Scientist: The target is the HTH merR-type domain-containing protein from Lactobacillaceae.

Target sequence: MAYSIGQVAEKTGLSSYTLRYYDKEGLMPFVHRGNGGRREFTENDMDFVDLISCLKETGMSLKEIRDFVKYVNGRQYYFGRTISYV

Starting antibody Fv: VH: QVQLVQSGAEVKKPGASVKVSCKASGYTFTRYDIHWVRQAPGQGLEWMGTIDTEEGKANYAQKFQGRVSMTRDTSTSTVYMELSSLRYEDTAVYYCARGEGDDDDGEDPEFGDGFGYWGQGTLVTVSS VL: QSVLTQPASVSGSPGQSITISCTGTSSVNIEDSYVSWYQQHPGKAPKLMIYENNKRPSGVSSRFSGSKSGNTASLTISGLQAEDEADYYCFSILDPDKLVFGGGTKLTVL

Here is the predicted structure of the unmutated complex.
């Protein structure tokens, strides 16, 4: 269940350019690189990408989004379980 | 040996469209984004948009949203910028420039997010 | 409409040092963004002089240096020469759909 940056771009409607920008700005610390250095996204990572886009549209600063992502990432197990019951 | 070669000057009437090409050579075309930047006579540089050459998706400056379309053809290593509903104030030199390369191999791209290579420019004149 | 403010012109004599500033307007913060600088001679395409605030591409003279402090980036040209007479633009990516050049600075060498 690993997605390439291009597959994430297709599913989210963002460009790979935008996704690389988010990564370089520290908004996606949870994404890792696999063999050959390519980014590998999980389904949970895709949900976070959608969340990041939403937060940027509300006017949150990059610093605020980074802090929020670190908080959510640290609680990933519980957050995913809560989402399942909604 | 990186080169960006643009199509020739154009003269258009108001309300028409123009399509400018930019042919890249000397590097792996799909690894670098291409930007379009224009400059009206006596004016500064104005960014218009970016085309992701790998997947063909573009980001546009708000000012041009709805009037600009950027595409690419990987088989010819060429990008295109089309500007529609031309006005007199669209008279400018239009540049393509190579933007940031992908870091998918874990290596930092040359020149970071700086535009290290530029086309020669294409003058588009909008005149009655 | 540029959100990056540069002086319209600066001047200096051969051999002097000059500095061109680039400051985000009240709602624009470039402190956490990279700034690049471009030189443009009349009738020519811009040339990248500085990227990532303070790095020089190979082939660019060490007389050109860049820095950033707070919301202001600076391009410094030491040992000013006649060929340095040109327009200079700062540039930053503020968002994937908002890439901005400064208004430009005309450098005159007297």
């Amino acid at each position: 269940m690993a997605y390439s940056i291009g597959q994430v771009a297709e599913k989210t409607g963002l460009s790979s350019y935008t996704l690389r920008y988010y990564d370089k700005e520290g908004l996606m610390p949870f994404v890792h690189r696999g063999n050959g250095g390519r980014r590998e996204f999980t389904e949970n990572d895709m949900d976070f990408v959608d969340l990041i886009s939403c937060l940027k549209e509300t006017g949150m600063s990059l610093k605020e989004i980074r802090d929020f992502v670190k908080y959510v990432n640290g609680r990933q197990y519980y957050f995913g379980r809560t989402i399942s019951y909604v | 040996q990186v080169q960006l070669v643009q199509s020739g000057a154009e003269v258009k009437k108001p309300g028409a469209s123009v399509k400018v090409s930019c042919k890249a050579s000397g590097y792996t075309f799909t690894r670098y984004d291409i930007h379009w930047v224009r400059q009206a006579p006596g004016q500064g540089l104005e960014w218009m948009g970016t085309i992701d050459t790998e997947e063909g998706k573009a980001n546009y400056a708000q000012k041009f949203q709805g009037r600009v379309s950027m595409t690419r053809d990987t088989s010819t290593s060429t990008v295109y910028m089309e500007l529609s509903s031309l006005r007199y104030e669209d008279t400018a030199v239009y540049y393509c420039a190579r933007g940031e390369g992908d870091d998918d191999d874990g290596e930092d791209p040359e020149f970071g997010d700086g535009f290290g290579y530029w086309g020669q420019g294409t003058l588009v004149t909008v005149s009655s | 409409q540029s959100v990056l403010t540069q002086p319209a012109s600066v001047s200096g004599s051969p051999g002097q040092s000059i500095t061109i500033s680039c400051t985000g307007t009240s709602s624009v913060n470039i402190e956490d963004s990279y700034v690049s600088w471009y030189q443009q001679h009349p009738g020519k395409a811009p040339k990248l002089m500085i990227y990532e605030n303070n790095k020089r591409p190979s082939g660019v003279s060490s007389r050109f240096s860049g820095s950033k402090s707070g919301n202001t980036a600076s391009l410094t040209i030491s040992g000013l020469q006649a060929e340095d007479e040109a327009d200079y633009y700062c540039f930053s990516i503020l968002d994937p759909d908002k890439l901005v050049f400064g208004g430009g600075t005309k450098l005159t060498v007297l």

Colleague: All structures and binding effects here come from computation, not measurement.

Scientist: Numbering each chain sequentially, what does D95E do in CDR3 of the light chain (LC)?

Colleague: Predicted affinity decreases. LC D95 forms a salt bridge with target K56. Glutamate keeps the charge, but the mutant has no reliable pose, so its contacts can't be read.

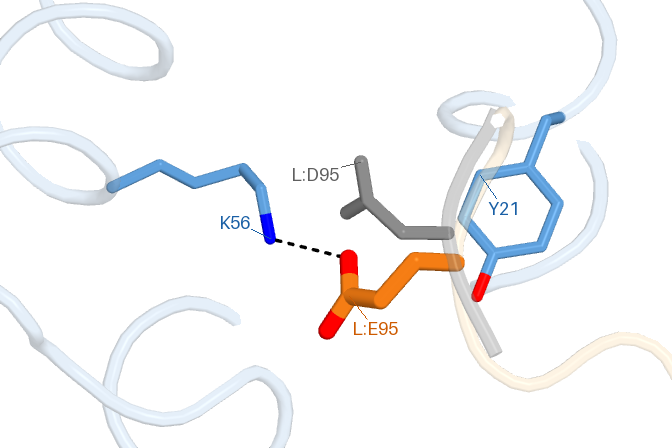
LC D95E near target Y21 and K56, with the old side chain gray, the new one orange and target residues blue. Each close-up shows one of several predicted models, with close polar atoms joined by dashes; only those that persist from model to model count as bonds in the text.

Scientist: And D103T in CDR3 of the heavy chain (HC)?

Colleague: It ranks lower. HC D103 forms salt bridges with target R33 and R39, and its backbone hydrogen-bonds to R33. This pose is also uncertain, but neutral threonine plausibly suits those arginines less well.

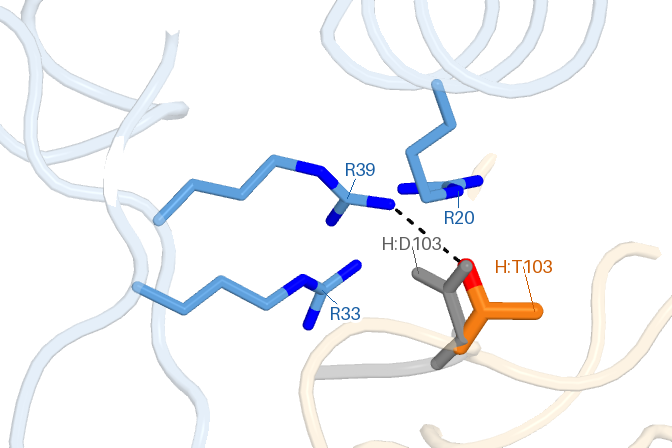
HC D103T with target R20, R33 and R39.

Scientist: What about HC D105S, two residues along?

Colleague: The swap is predicted to be tolerated, with little change, and isn't kept. Aspartate only grazes target G36 and G37, and serine grazes G36, so this charge seems dispensable.

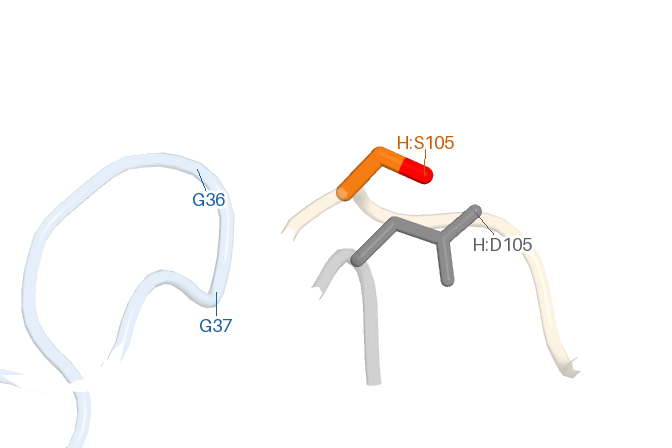
HC D105S beside target G36 and G37.

Scientist: How does LC Y34K fare, in CDR1?

Colleague: It gives a predicted gain and becomes the reference, the design that following mutants are built on and compared with. Neither tyrosine nor lysine holds a steady target contact, so the contacts don't explain it.

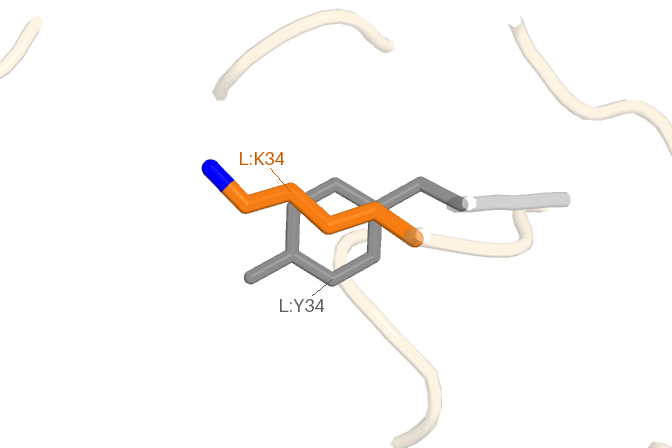
LC Y34K, with no target residue close enough to draw.

Scientist: What happens with HC E55D in CDR2?

Colleague: Predicted affinity increases, and the swap is carried forward. Glutamate hydrogen-bonds to target S16 and its backbone. Aspartate keeps the backbone bond, while HC D52 gains packing against target Y17. The shorter acid may let the loop settle closer to that helix.

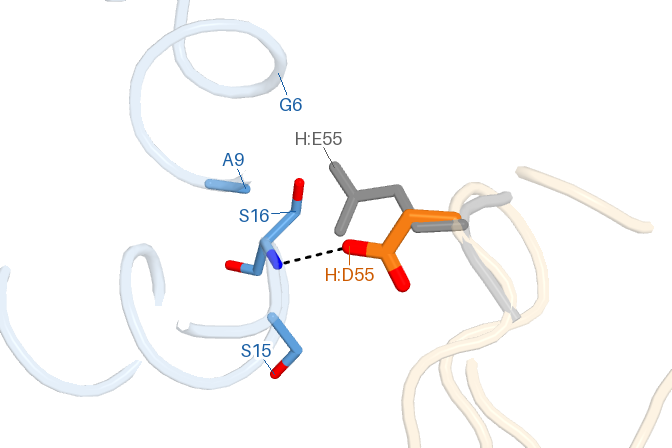
HC E55D with target G6, A9, S15 and S16.

Scientist: And HC D52Y in the same loop?

Colleague: It ranks about level, so the reference stays. Aspartate hydrogen-bonds to the backbone of target S16 and Y17 and packs against Y17. Tyrosine gives up those bonds and rests on S15 and Y17. HC D33 and T50 lose their Y17 packing while LC P96 gains some, so the changes may roughly cancel.

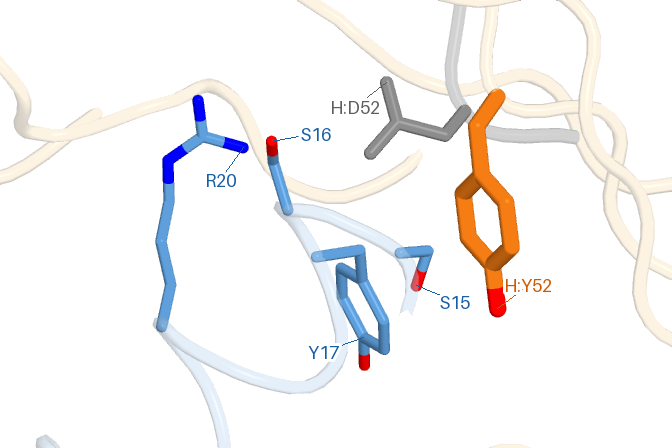
HC D52Y with target S15, S16, Y17 and R20.

Scientist: What does HC D102G/D103G do?

Colleague: Predicted affinity decreases sharply. In the reference, HC D102 packs against target R20, and D103 forms salt bridges with K24, R33 and R39. The glycines hardly reach the target, and HC D104 loses its backbone hydrogen bond with target R38. Lost charge and a floppier loop could both contribute, and the two swaps can't be separated.

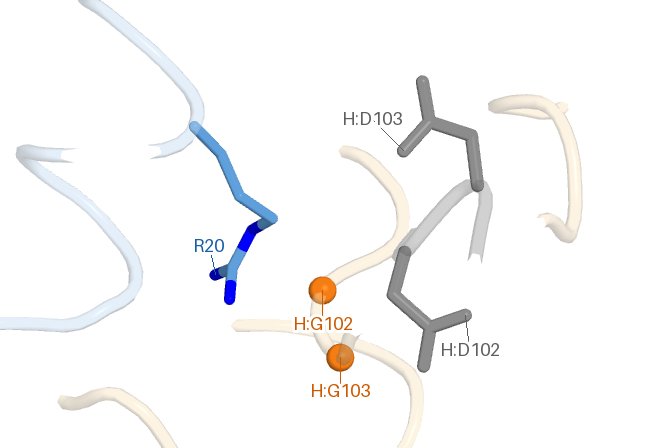
HC D102G/D103G near target R20, with the old binder laid onto the new pose.

Scientist: How about HC D102W/D105H?

Colleague: That pair is predicted to be very damaging. Tryptophan still packs against target R20, and histidine turns a glancing contact into a hydrogen bond with the G36 backbone. But HC D103, itself unchanged, loses its salt bridges to target K24 and R33. Extra bulk or reduced negative charge may unsettle the loop on this basic surface.

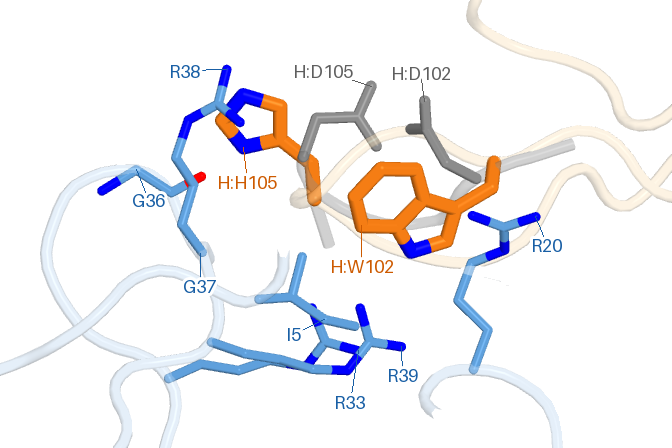
HC D102W/D105H with target I5, R20, R33 and G36 through R39.

Scientist: And HC D55S/D103E?

Colleague: This mutant ranks lower. Serine loses the hydrogen bond from HC D55 to the target S16 backbone. Glutamate still pairs with target R33 and R39, but drops the K24 salt bridge and the backbone bond to R33. Either swap could be responsible.

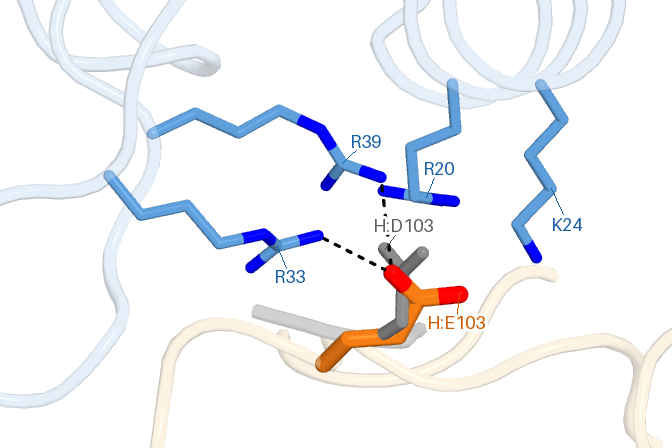
HC D103E, one of the two swaps, with target R20, K24, R33 and R39.

Scientist: What is the effect of HC D52Q?

Colleague: It is expected to reduce affinity. Glutamine keeps aspartate's hydrogen bond to the target Y17 backbone but not to S16, and packs against S15 and Y17. HC D33 and T50 come off Y17, as they do with tyrosine, whose broad ring perhaps compensates better.

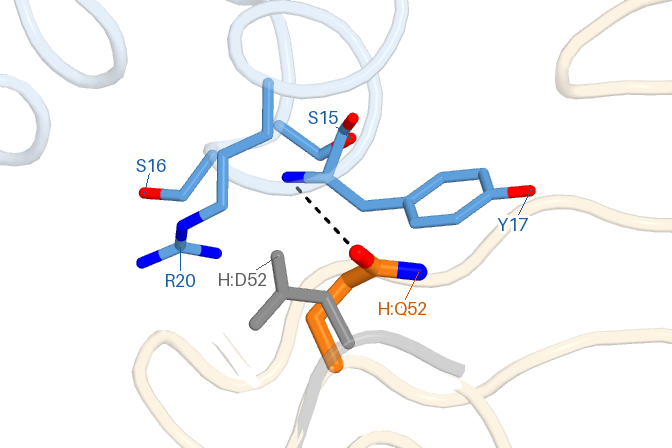
HC D52Q with target S15, S16, Y17 and R20.

Scientist: How does LC D95E behave on the current reference?

Colleague: Again there is a predicted loss. This time glutamate retains the salt bridge with target K56, and LC L94 gains a backbone hydrogen bond to target Y21. Those contacts don't account for the drop, though both mutants suggest the shorter acid fits better.

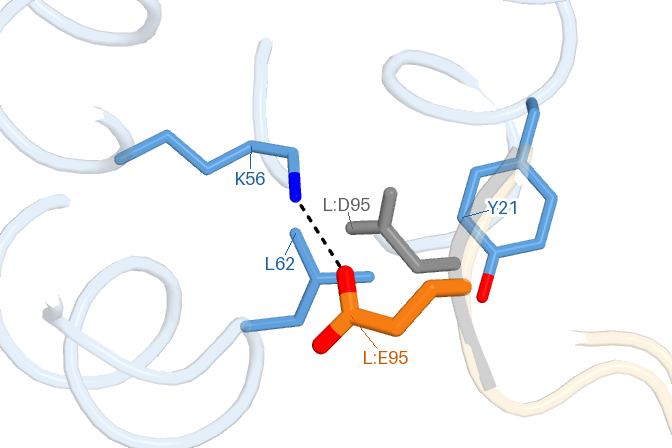
LC D95E with target Y21, K56 and L62.

Scientist: And LC L99Q, further along CDR3?

Colleague: It is predicted to be advantageous and joins the reference. Leucine only brushes target Y17, whereas glutamine hydrogen-bonds to it, and LC D95 gains packing against target L62. An amide can partner a tyrosine hydroxyl as leucine cannot, which likely helps.

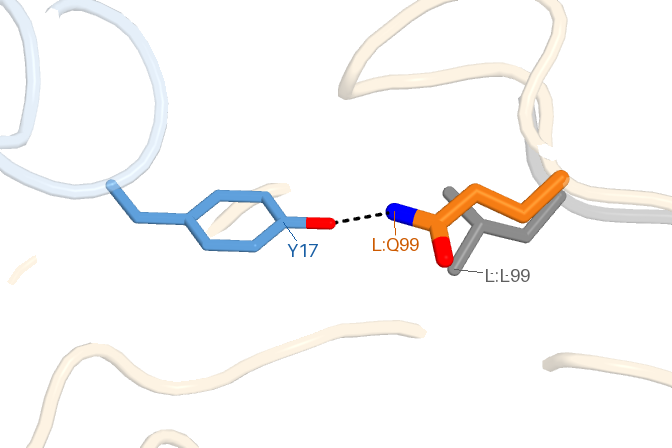
LC L99Q beside target Y17.

Scientist: What about HC H35V/D103S?

Colleague: The result is a large predicted loss. Valine removes the faint contact that HC H35, in CDR1, has with target Y17. Serine hydrogen-bonds to target R33 but can't replace aspartate's salt bridges to K24, R33 and R39. That fits the other mutants at HC 103, although valine may share the blame.

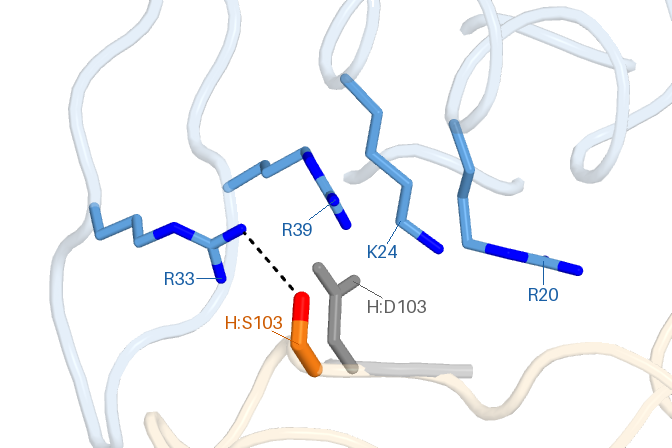
HC D103S, one of the two swaps, with target R20, K24, R33 and R39.

Scientist: How does LC P96F do in CDR3?

Colleague: It ranks far lower. Proline nestles against target T18, Y21 and Y22. Phenylalanine touches those and K56 too, but LC I93 loses its backbone hydrogen bond to target Y21, and LC D32 its salt bridge with target R66. Proline's compact, rigid ring may hold the loop in a shape its neighbors need.

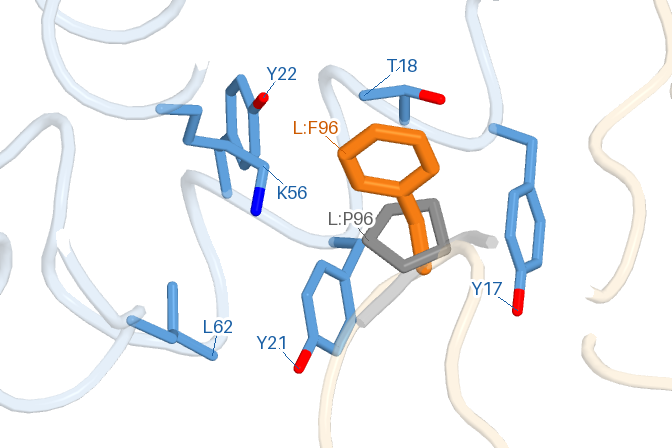
LC P96F with target Y17, T18, Y21, Y22, K56 and L62.

Scientist: And LC I93F?

Colleague: Predicted affinity decreases steeply. Isoleucine packs against target Y21 and hydrogen-bonds to it through its backbone. Phenylalanine touches both Y17 and Y21 but loses that bond. LC D95 also comes off target L62, and LC P96 off Y22, suggesting that the ring displaces the loop.

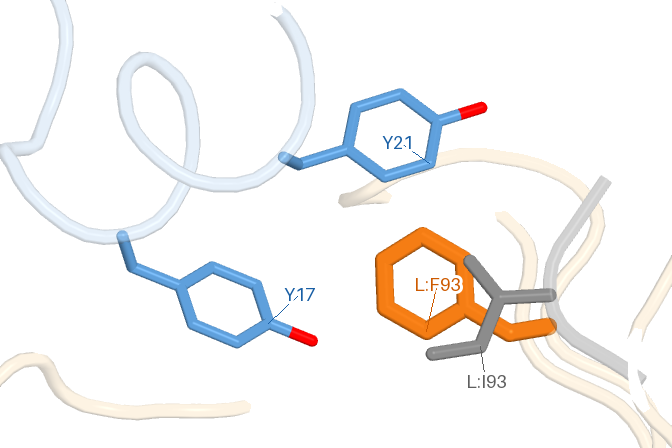
LC I93F with target Y17 and Y21.

Scientist: What does HC T53L/D113Y bring?

Colleague: It is expected to enhance affinity, and both swaps enter the reference. HC 53, in CDR2, has no steady target contact before or after. In CDR3, HC D113 has none either, but tyrosine packs against target Y21 and E25 and hydrogen-bonds to E25. LC K34 now forms a salt bridge with E25 too. Replacing an acid with a ring near that glutamate is a plausible cause, but neither swap is tested alone.

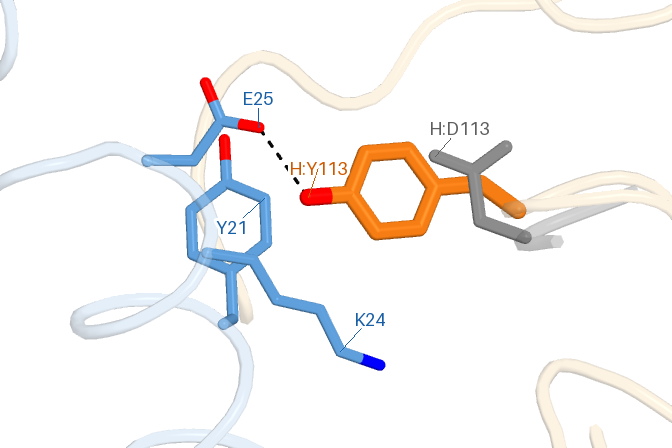
HC D113Y, one of the two swaps, with target Y21, K24 and E25.

Scientist: And LC P96W?

Colleague: That swap is predicted to be highly damaging. Tryptophan keeps proline's packing against target T18, Y21 and Y22 and adds a hydrogen bond to Y22. Yet LC K34 loses its salt bridge with target E25, and HC K57 comes off target A9. As with phenylalanine, a large ring here seems to disturb the wider fit.

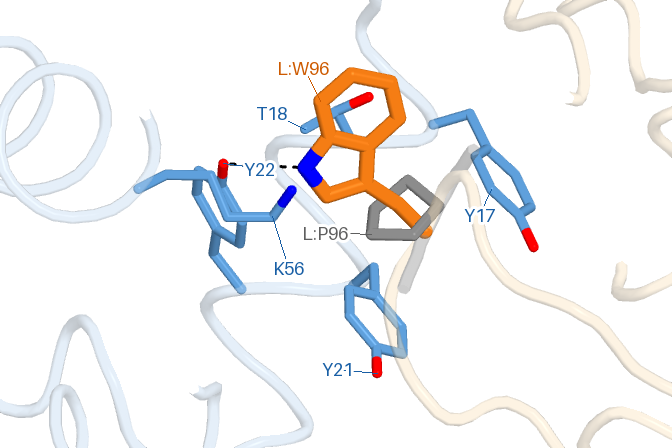
LC P96W with target Y17, T18, Y21, Y22 and K56.

Scientist: Which design is best overall?

Colleague: The one carrying HC T53L/E55D/D113Y and LC Y34K/L99Q. It ranks far higher than the start, with a confidently predicted interface.

Final sequence: VH: QVQLVQSGAEVKKPGASVKVSCKASGYTFTRYDIHWVRQAPGQGLEWMGTIDLEDGKANYAQKFQGRVSMTRDTSTSTVYMELSSLRYEDTAVYYCARGEGDDDDGEDPEFGYGFGYWGQGTLVTVSS VL: QSVLTQPASVSGSPGQSITISCTGTSSVNIEDSKVSWYQQHPGKAPKLMIYENNKRPSGVSSRFSGSKSGNTASLTISGLQAEDEADYYCFSILDPDKQVFGGGTKLTVL

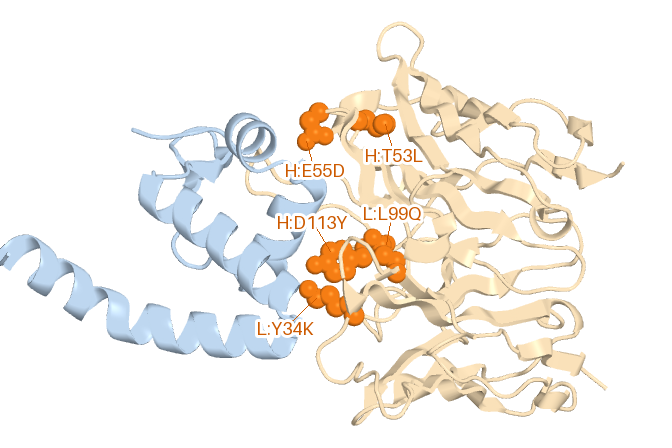
The whole final complex, with the target pale blue, the binder pale orange and side chains that differ from the start as orange spheres.

Scientist: So what does this target want from a binder?

Colleague: The predictions favor a snug fit around the helix bearing target Y17 and Y21. HC D33, H35, T50 and D52 pack against Y17, with LC Q99 as a hydrogen-bond partner. Compact LC I93 and P96 suit Y21, and HC Y113 bridges Y21 and E25, with positive LC K34 alongside. At the start of the helix, aspartate at HC 55 is preferred for target S16.

They also favor acids facing the basic residues: HC D33, D52 and E54 at target R20, HC E100 at K24, HC D103 at K24, R33 and R39, HC D104 at R38 and R39, and LC D95 at K56.

They argue against aromatic rings at LC 93 or 96, glutamate at LC 95, glutamine at HC 52, and replacing HC D103. An added contact seems worthwhile only when the surrounding fit survives it.